Scientist: The target is an Inhibitor I9 domain-containing protein from Saccharomycetales, possibly just one domain of it: MAGKSFIVTLKESAPDAQVAQFKRSINELGGAITHEFSLIKGYTVKLPEELHINKLKEGFNPIIANVEEDKEVHTQN

The starting binder is an antibody Fv, numbered sequentially along each chain: VH: QITLKESGPTLVKPTQTLTLTCTFSGFPLVVGVLAISWIRQPPGKALEWLASIDGDDDKSYNPSLKSRLTVTKDTSKNQVVLTMTNMDPVDTATYYCARELFNMLEYWGQGTLVTVSS VL: DIQMTQSPSSLSTSVGDRVTITCRASQDVSNDLAWYQQKPGKAPKLLIYDAAILRSGVASRFSGSGSGTDFTFTISSLQPEDVATYFCQQDYSRPFTFGQGTKLEIK

A model of the two together, with the target as the first chain:
């Protein structure tokens, strides 16, 4: 499925239960966690539609530190 | 692909109980961020929200109809069931199920017309 | 319950015209307002969420604005495929409530 990639950083203070709920929600929405950072609570996520990240930001606002689009640097072939 | 489909009787007699099933695919209903909502639309009239059930089995009902409504789910079958008691001709409507994400109704079933007539 | 009052109830206009539909909530719903398109015999289709955010894949001629109690939906240049009924919905609090709809036709 074509979709968009985002880098989501959660607050270090985020409770483990809410972090787990966030991660499961990515899969429930039909997305995937394509990378999990080792030193921070950070995830690269792929989601089917932009509305999904917008709504996740709203619903998980208390535990989100940052969200940014994971834009690949493009070179013309 | 995310899909939802309503099934159940198309004709119900007054005083009978209506049971509708929403069968969905492309997602599991196991986390509280998603819910299934039931909405109805009488012919030529506004949509009316009836009930919701989420992945944590939390339920909510339209207060004006709460005494007549029950919503349940069977997660192993990807189904949500709406039961509405004591049907009346004014309950004739197209009934929809829809996927709710943080209160937003993003994907809708095709709807099923239920006629209440003697 | 939050009442959603929509106007006009019907509108007949020409291809290329600007269409404006308004929606008023009986109390403050912040930006928790969605706009739907519904064609005969079909389920509603979500066009705009959070008052002004266009869903991916929806044509740029559609837009929404407003917050609080007064909201506006606009089609900048009406196309033949836009013939439908349009309605707003608040998702601020349960029960979710809908406007009665605006039937849009081309004359």
């Amino acid at each position: 499925m074509a979709g968009k990639s985002f880098i989501v950083t959660l607050k270090e203070s985020a409770p483990d239960a809410q972090v787990a709920q966030f991660k499961r929600s990515i899969n429930e929405l039909g997305g995937a966690i394509t990378h999990e950072f080792s030193l921070i609570k950070g995830y690269t996520v792929k989601l089917p539609e932009e509305l999904h990240i917008n709504k996740l930001k709203e619903g998980f606002n208390p535990i989100i530190a940052n969200v940014e689009e994971d834009k690949e640097v493009h070179t013309q072939n | 692909q995310i899909t939802l489909k309503e099934s159940g009787p198309t004709l119900v007699k007054p005083t009978q109980t209506l049971t509708l099933t929403c069968t969905f695919s492309g997602f599991p209903l196991v986390v509280g961020v998603l819910a299934i909502s039931w909405i109805r639309q009488p012919p030529g009239k506004a949509l009316e929200w009836l009930a919701s059930i989420d992945g944590d089995d939390d339920k909510s009902y339209n207060p004006s109809l709460k005494s007549r409504l029950t919503v349940t789910k069977d997660t192993s079958k990807n189904q949500v069931v709406l039961t509405m008691t004591n049907m009346d001709p004014v309950d004739t409507a197209t009934y929809y199920c829809a996927r709710e994400l943080f209160n937003m109704l993003e994907y809708w079933g095709q709807g099923t017309l239920v006629t209440v007539s003697s | 319950d939050i009442q959603m009052t929509q106007s006009p109830s019907s509108l007949s206009t020409s291809v290329g015209d600007r269409v404006t539909i308004t929606c008023r909530a009986s109390q403050d719903v912040s930006n928790d307002l969605a706009w739907y398109q519904q064609k005969p015999g079909k389920a509603p289709k979500l066009l705009i969420y959070d008052a002004a955010i266009l869903r991916s894949g929806v044509a740029s001629r559609f837009s929404g604005s407003g917050s609080g109690t007064d909201f506006t939906f606009t089609i900048s240049s009406l196309q033949p495929e836009d013939v439908a009924t349009y309605f707003c919905q608040q998702d601020y609090s349960r029960p979710f409530t809908f406007g009665q709809g605006t039937k849009l036709e081309i004359k």

Where do they meet?

Colleague: Mostly on the target's helices. Heavy CDR-H1 lies against target E28 and L29, heavy CDR-H3 covers target L51, H52, K55 and F60, and the light chain reaches target E49, L51, N54 and K55. All structures and binding outcomes here are computed, not measured.

Scientist: The first round pairs heavy F102L with light Y49R. The phenylalanine rests on target K55, L56, G59 and F60, while the tyrosine touches target L51 and hydrogen-bonds to N54. I only have budget for improvements. Does this qualify?

Colleague: It doesn't; predicted binding drops sharply, and no reliable pose emerges. Losing either aromatic ring could be responsible.

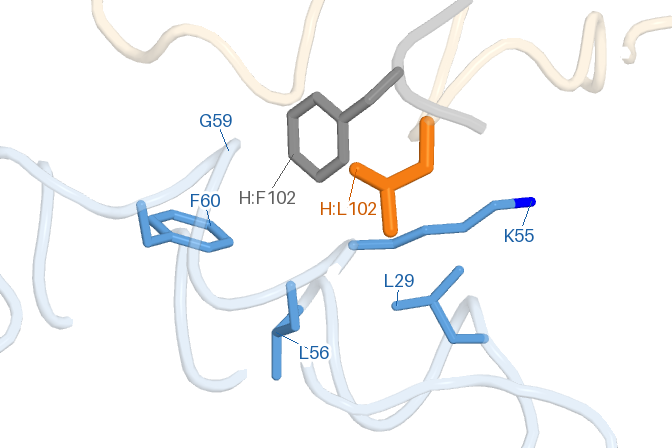
Heavy F102L, with the old side chain gray, the new one orange, and target L29, K55, L56, G59 and F60 blue. Only one of the repeated predictions is pictured each time, with dashes for its possible hydrogen bonds; the text counts only contacts that most of the models share.

Scientist: Heavy L34 touches target E28 and L29, and heavy R99 also leans on that leucine. Give a verdict on heavy L34Y with R99M: tighter, looser or the same?

Colleague: Much looser, by prediction. The new contacts are uncertain, but added bulk or lost charge may spoil the fit around target L29.

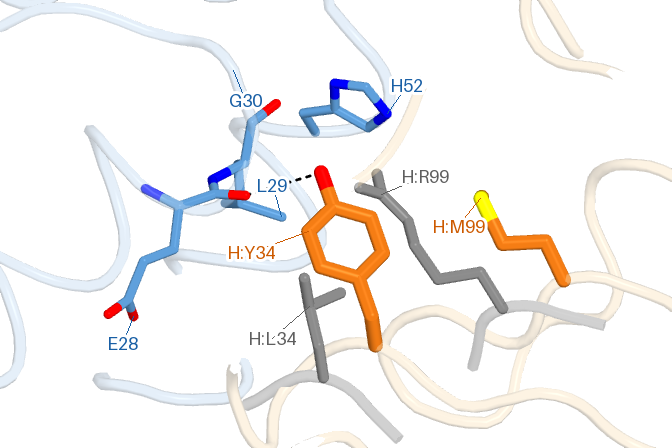
Heavy L34Y and R99M with target E28, L29, G30 and H52.

Scientist: Heavy V30's backbone hydrogen-bonds to target E28, and heavy E106 hydrogen-bonds to target H52. Does heavy V30R with E106H improve complementarity?

Colleague: No, modelled binding worsens greatly, with no settled pose. Histidine may be a poorer partner for target H52, though the bulky arginine could also be at fault.

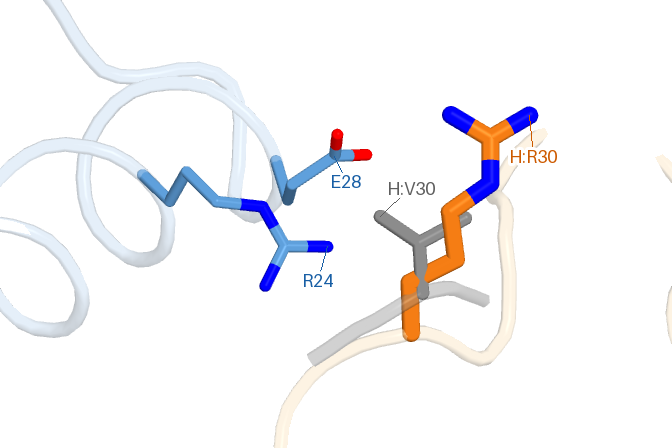
Heavy V30R with target R24 and E28.

Scientist: Heavy V33 sits against target S25 and F60, and heavy L34 against target E28 and L29. Does heavy V33S with L34T compromise binding relative to the running best?

Colleague: Yes, it is predicted to. The placement is unclear, but smaller, polar side chains probably cover target L29 and F60 less well.

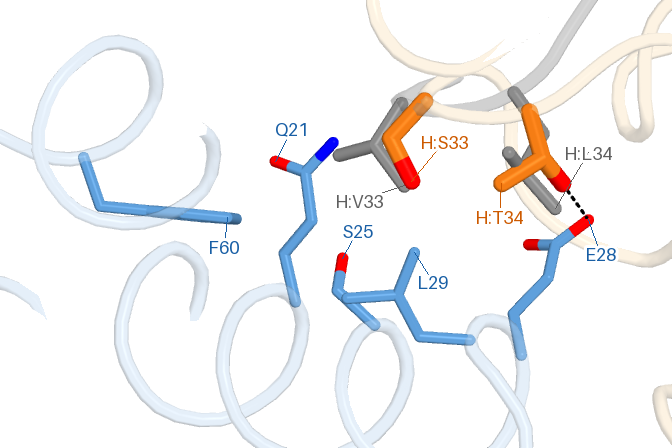
Heavy V33S and L34T with target Q21, S25, E28, L29 and F60.

Scientist: Heavy G32 has no lasting target contact, while heavy E106 has its bond to target H52. Could you tell me if heavy G32I with E106D improves on the running best?

Colleague: No, computed binding declines, and the geometry is unresolved. Aspartate may fall short of the histidine, or isoleucine may restrict a loop that relies on glycine's flexibility.

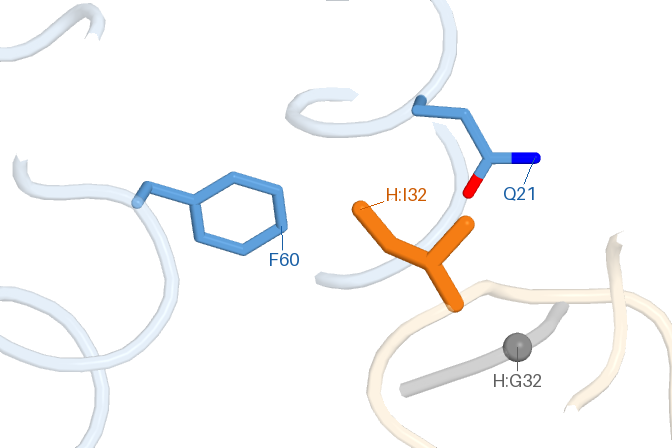
Heavy G32I with target Q21 and F60.

Scientist: Heavy V30N with light Y49H replaces the valine whose backbone bonds to target E28 and the framework tyrosine that meets target L51 and N54. Does it earn a place in my budget?

Colleague: It doesn't; expected binding goes down. There is no dependable pose to separate the mutations, though histidine's smaller ring may not reach both of the tyrosine's partners.

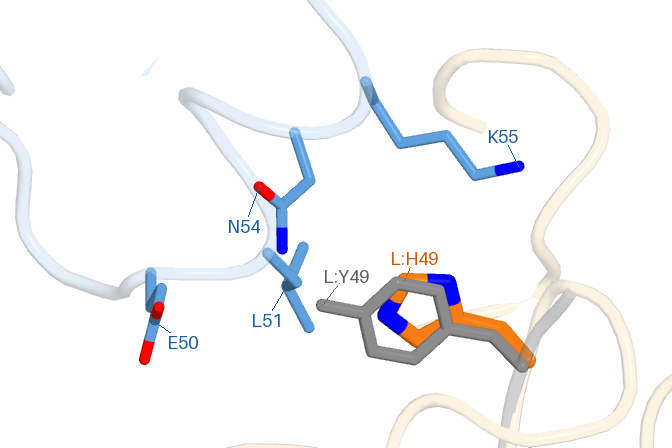
Light Y49H, laid onto the earlier design's pose, with target E50, L51, N54 and K55.

Scientist: Light D32 makes no consistent contact, but light R55 forms a salt bridge with target E49 and touches L51. What is the verdict on light D32P with R55N?

Colleague: Far looser in the prediction, with the arrangement left in doubt. Asparagine cannot keep a salt bridge, and proline may distort CDR-L1. The start remains the running best.

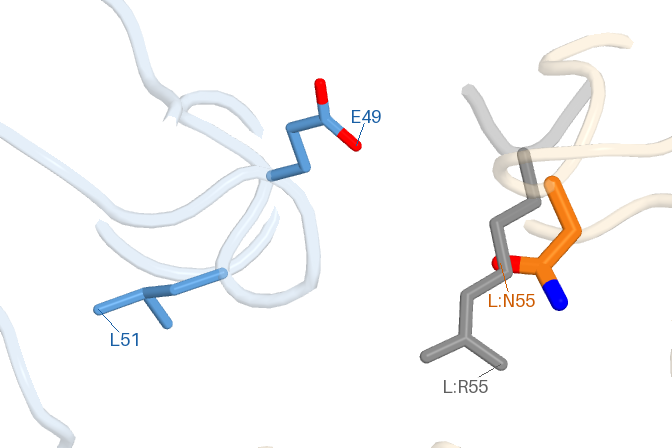
Light R55N with target E49 and L51.

Scientist: Heavy P28 rests on target E28, and heavy M104 on target L51 and K55. Does heavy P28S with M104I make the surfaces more complementary?

Colleague: Yes, predicted binding improves, and both mutations carry forward. Heavy S28 forms a backbone-to-backbone hydrogen bond with target E28, while heavy I104 keeps target K55 but loses L51. Heavy F27 now touches target L29, and heavy R99 bonds to that leucine's backbone. Serine has the backbone NH and freedom that proline lacks, which may let CDR-H1 settle, but this round isolates neither mutation.

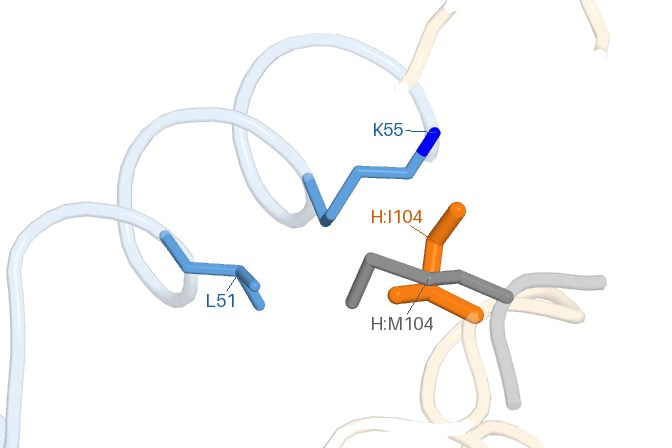
Heavy M104I with target L51 and K55.

Scientist: Heavy V31 now lies against target R24 and E28, and heavy R99 hydrogen-bonds to target H52 as well as holding L29. Does heavy V31Y with R99L compromise binding?

Colleague: Yes, the predicted loss is severe, and no clear pose results. Leucine cannot replace arginine's side-chain hydrogen bonds, and tyrosine may crowd the helix.

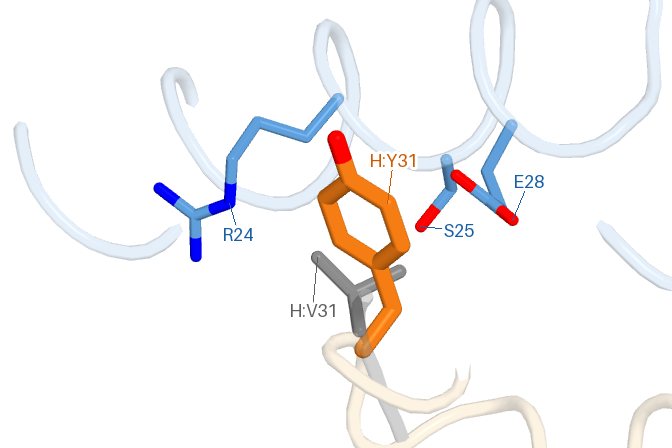
Heavy V31Y with target R24, S25 and E28.

Scientist: Heavy F27 touches target L29, while heavy Y107 hydrogen-bonds to target E49 and rests on H52. Has heavy F27Y with Y107A improved on the running best?

Colleague: No, modelled binding declines steeply. Heavy Y27 meets target E28 instead, and heavy A107 has no stable contact. Heavy S28 loses its bond to target E28, and heavy R99 lets go of target L29. The disturbance seems to spread through both loops, from either mutation or both.

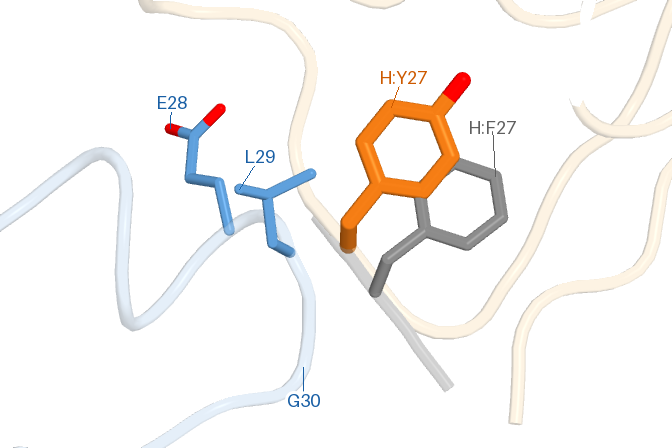
Heavy F27Y with target E28, L29 and G30.

Scientist: Heavy R99K alone changes the arginine that touches target L29 and bonds to its backbone and to target H52. Does it qualify for my budget?

Colleague: It doesn't; computed binding falls a long way, without a trustworthy pose. Lysine keeps the positive charge, so the site probably depends on arginine's reach and its branched hydrogen-bonding group.

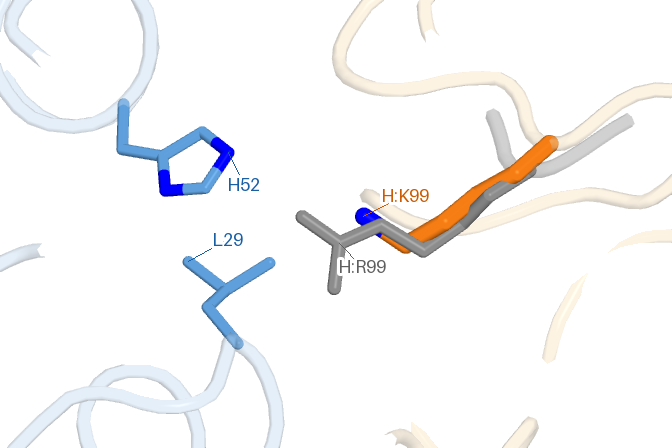
Heavy R99K with target L29 and H52.

Scientist: Heavy I104 contacts target K55. Is heavy I104Q tighter, looser or the same?

Colleague: Tighter, as modelled, and it becomes the running best. Heavy Q104 lies against both target L51 and K55. Heavy Y107 gains a hydrogen bond to target H52, although light D32 now sits near the similarly charged target E58. Glutamine's longer, flexible side chain likely spans the site better, with a polar tip suited to a neighboring lysine.

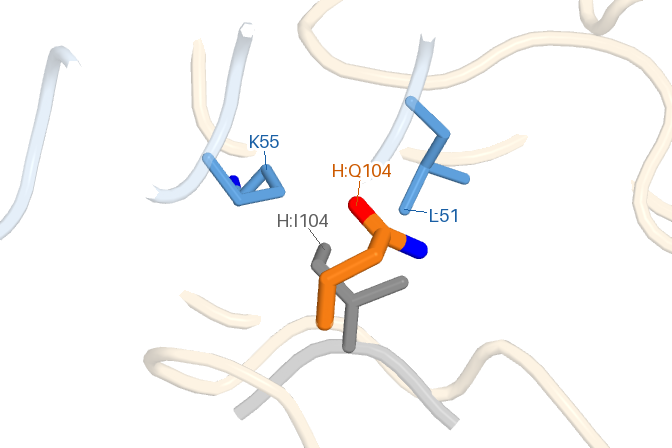
Heavy I104Q with target L51 and K55.

Scientist: Light Y49 still covers target L51 and bonds to N54. Does light Y49M by itself improve complementarity?

Colleague: No, predicted binding is much worse, and the contacts cannot be placed. Arginine and histidine here also appear in losing variants, which suggests that tyrosine's combination of ring and hydroxyl matters.

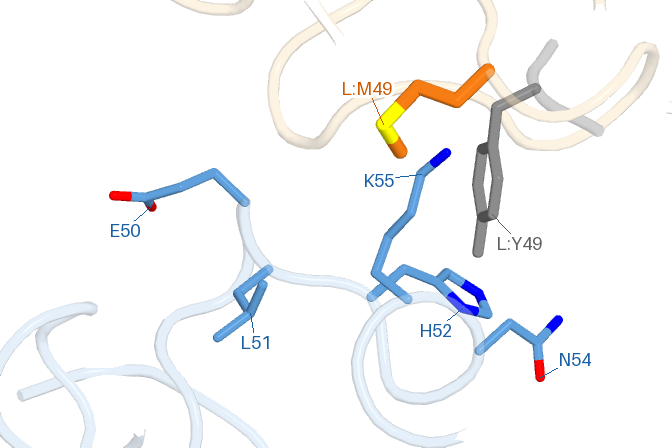
Light Y49M with target E50, L51, H52, N54 and K55.

Scientist: Heavy S28 bonds backbone to backbone with target E28. Does heavy S28W compromise binding?

Colleague: Yes, badly, according to the prediction. Tryptophan presses against target E28 without that bond. Heavy V30 also loses its contact with target E28, and heavy Y107 its bond to target H52. The large ring probably keeps the loop from seating closely.

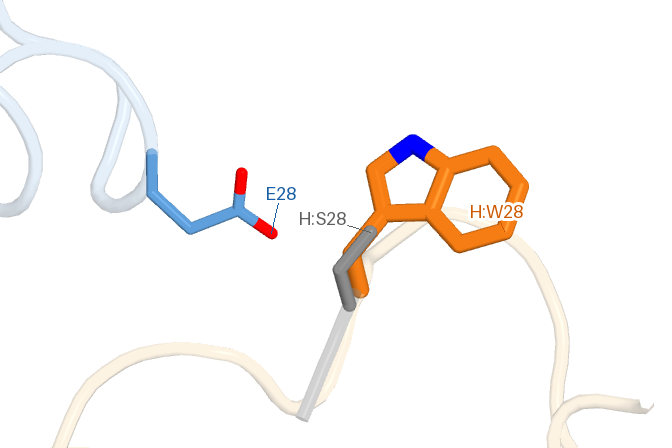
Heavy S28W with target E28, the old binder laid onto the new pose.

Scientist: Heavy E106 touches target L51 and hydrogen-bonds to H52. Compared with the running best, does heavy E106L bind better?

Colleague: No, expected binding declines greatly, with no convincing pose. Leucine might suit target L51, but its side chain offers the histidine no hydrogen bond, which is the likely cost.

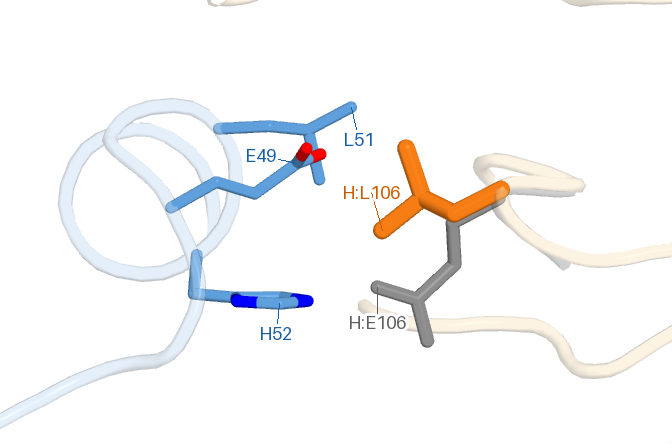
Heavy E106L, laid onto the earlier design's pose, with target E49, L51 and H52.

Scientist: Heavy E106Y replaces the same glutamate beside target L51 and H52. Is it worth my budget?

Colleague: It isn't; predicted binding goes far down, again with uncertain contacts. Every variant with histidine, aspartate, leucine or tyrosine here loses, which is consistent with a need for a carboxylate at glutamate's length.

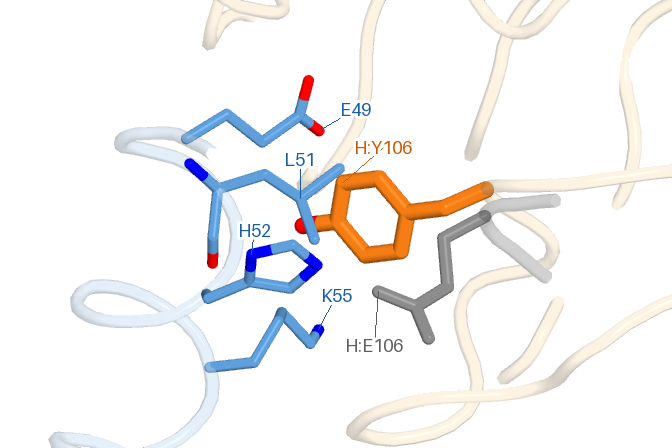
Heavy E106Y, laid onto the earlier design's pose, with target E49, L51, H52 and K55.

Scientist: Heavy V30 and V31 both rest against target E28. What is your verdict on heavy V30G with V31T?

Colleague: Tighter, by prediction, and both are kept. Heavy G30 makes a backbone hydrogen bond to target E28. Heavy T31 still touches that glutamate, bonds to it through side chain and backbone, and also bonds to target S25. Heavy Y107 gives up its bond to target H52. Threonine adds a hydroxyl to a valine-like shape, and glycine may help the loop turn, but their contributions cannot be separated.

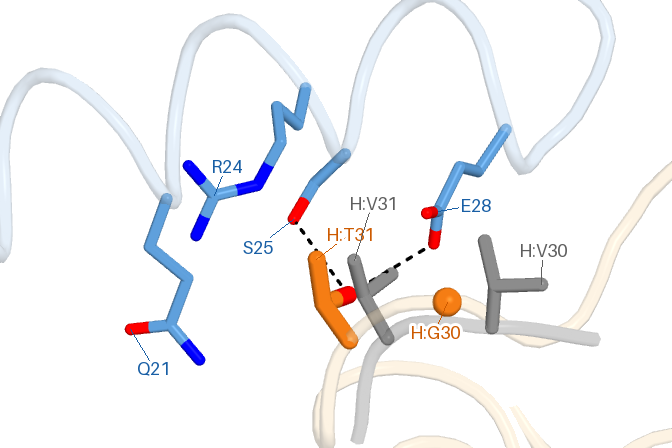
Heavy V30G and V31T with target Q21, R24, S25 and E28.

Scientist: Which design is best overall?

Colleague: The one carrying heavy P28S, V30G, V31T and M104Q, with the light chain unchanged. Its predicted binding is far better than the start's, though confidence in its modelled interface is moderate.

Its sequence is: VH: QITLKESGPTLVKPTQTLTLTCTFSGFSLGTGVLAISWIRQPPGKALEWLASIDGDDDKSYNPSLKSRLTVTKDTSKNQVVLTMTNMDPVDTATYYCARELFNQLEYWGQGTLVTVSS VL: DIQMTQSPSSLSTSVGDRVTITCRASQDVSNDLAWYQQKPGKAPKLLIYDAAILRSGVASRFSGSGSGTDFTFTISSLQPEDVATYFCQQDYSRPFTFGQGTKLEIK

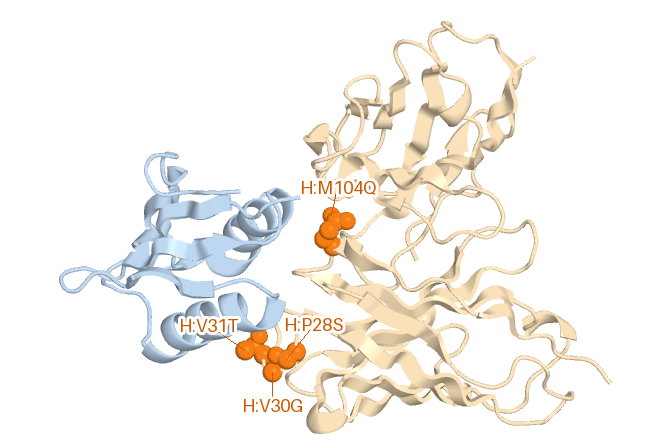
The final complex, with the target pale blue, the binder pale orange and the side chains that differ from the start as orange spheres.

Scientist: What does this target want from a binder?

Colleague: Around target S25 and E28, the predictions favor a compact, hydrogen-bonding CDR-H1, with heavy S28, G30 and T31. They favor hydrophobic cover for target L29, L56 and F60 from heavy F27, V33, L34, L101 and F102, although that rests on contacts and paired mutations.

Around target H52, they favor heavy R99 and E106 specifically, with heavy Y107 alongside. Near target L51, N54 and K55, they prefer a flexible, polar heavy Q104 and the ring and hydroxyl of light Y49. Light D50 and R55 supply salt bridges to target K55 and E49, respectively.

They argue against bulk at heavy position 28, stripping interface aromatics, and trading hydrogen-bonding side chains for hydrophobic ones. Even a mutation that keeps the charge, such as heavy R99K, can carry a large predicted cost.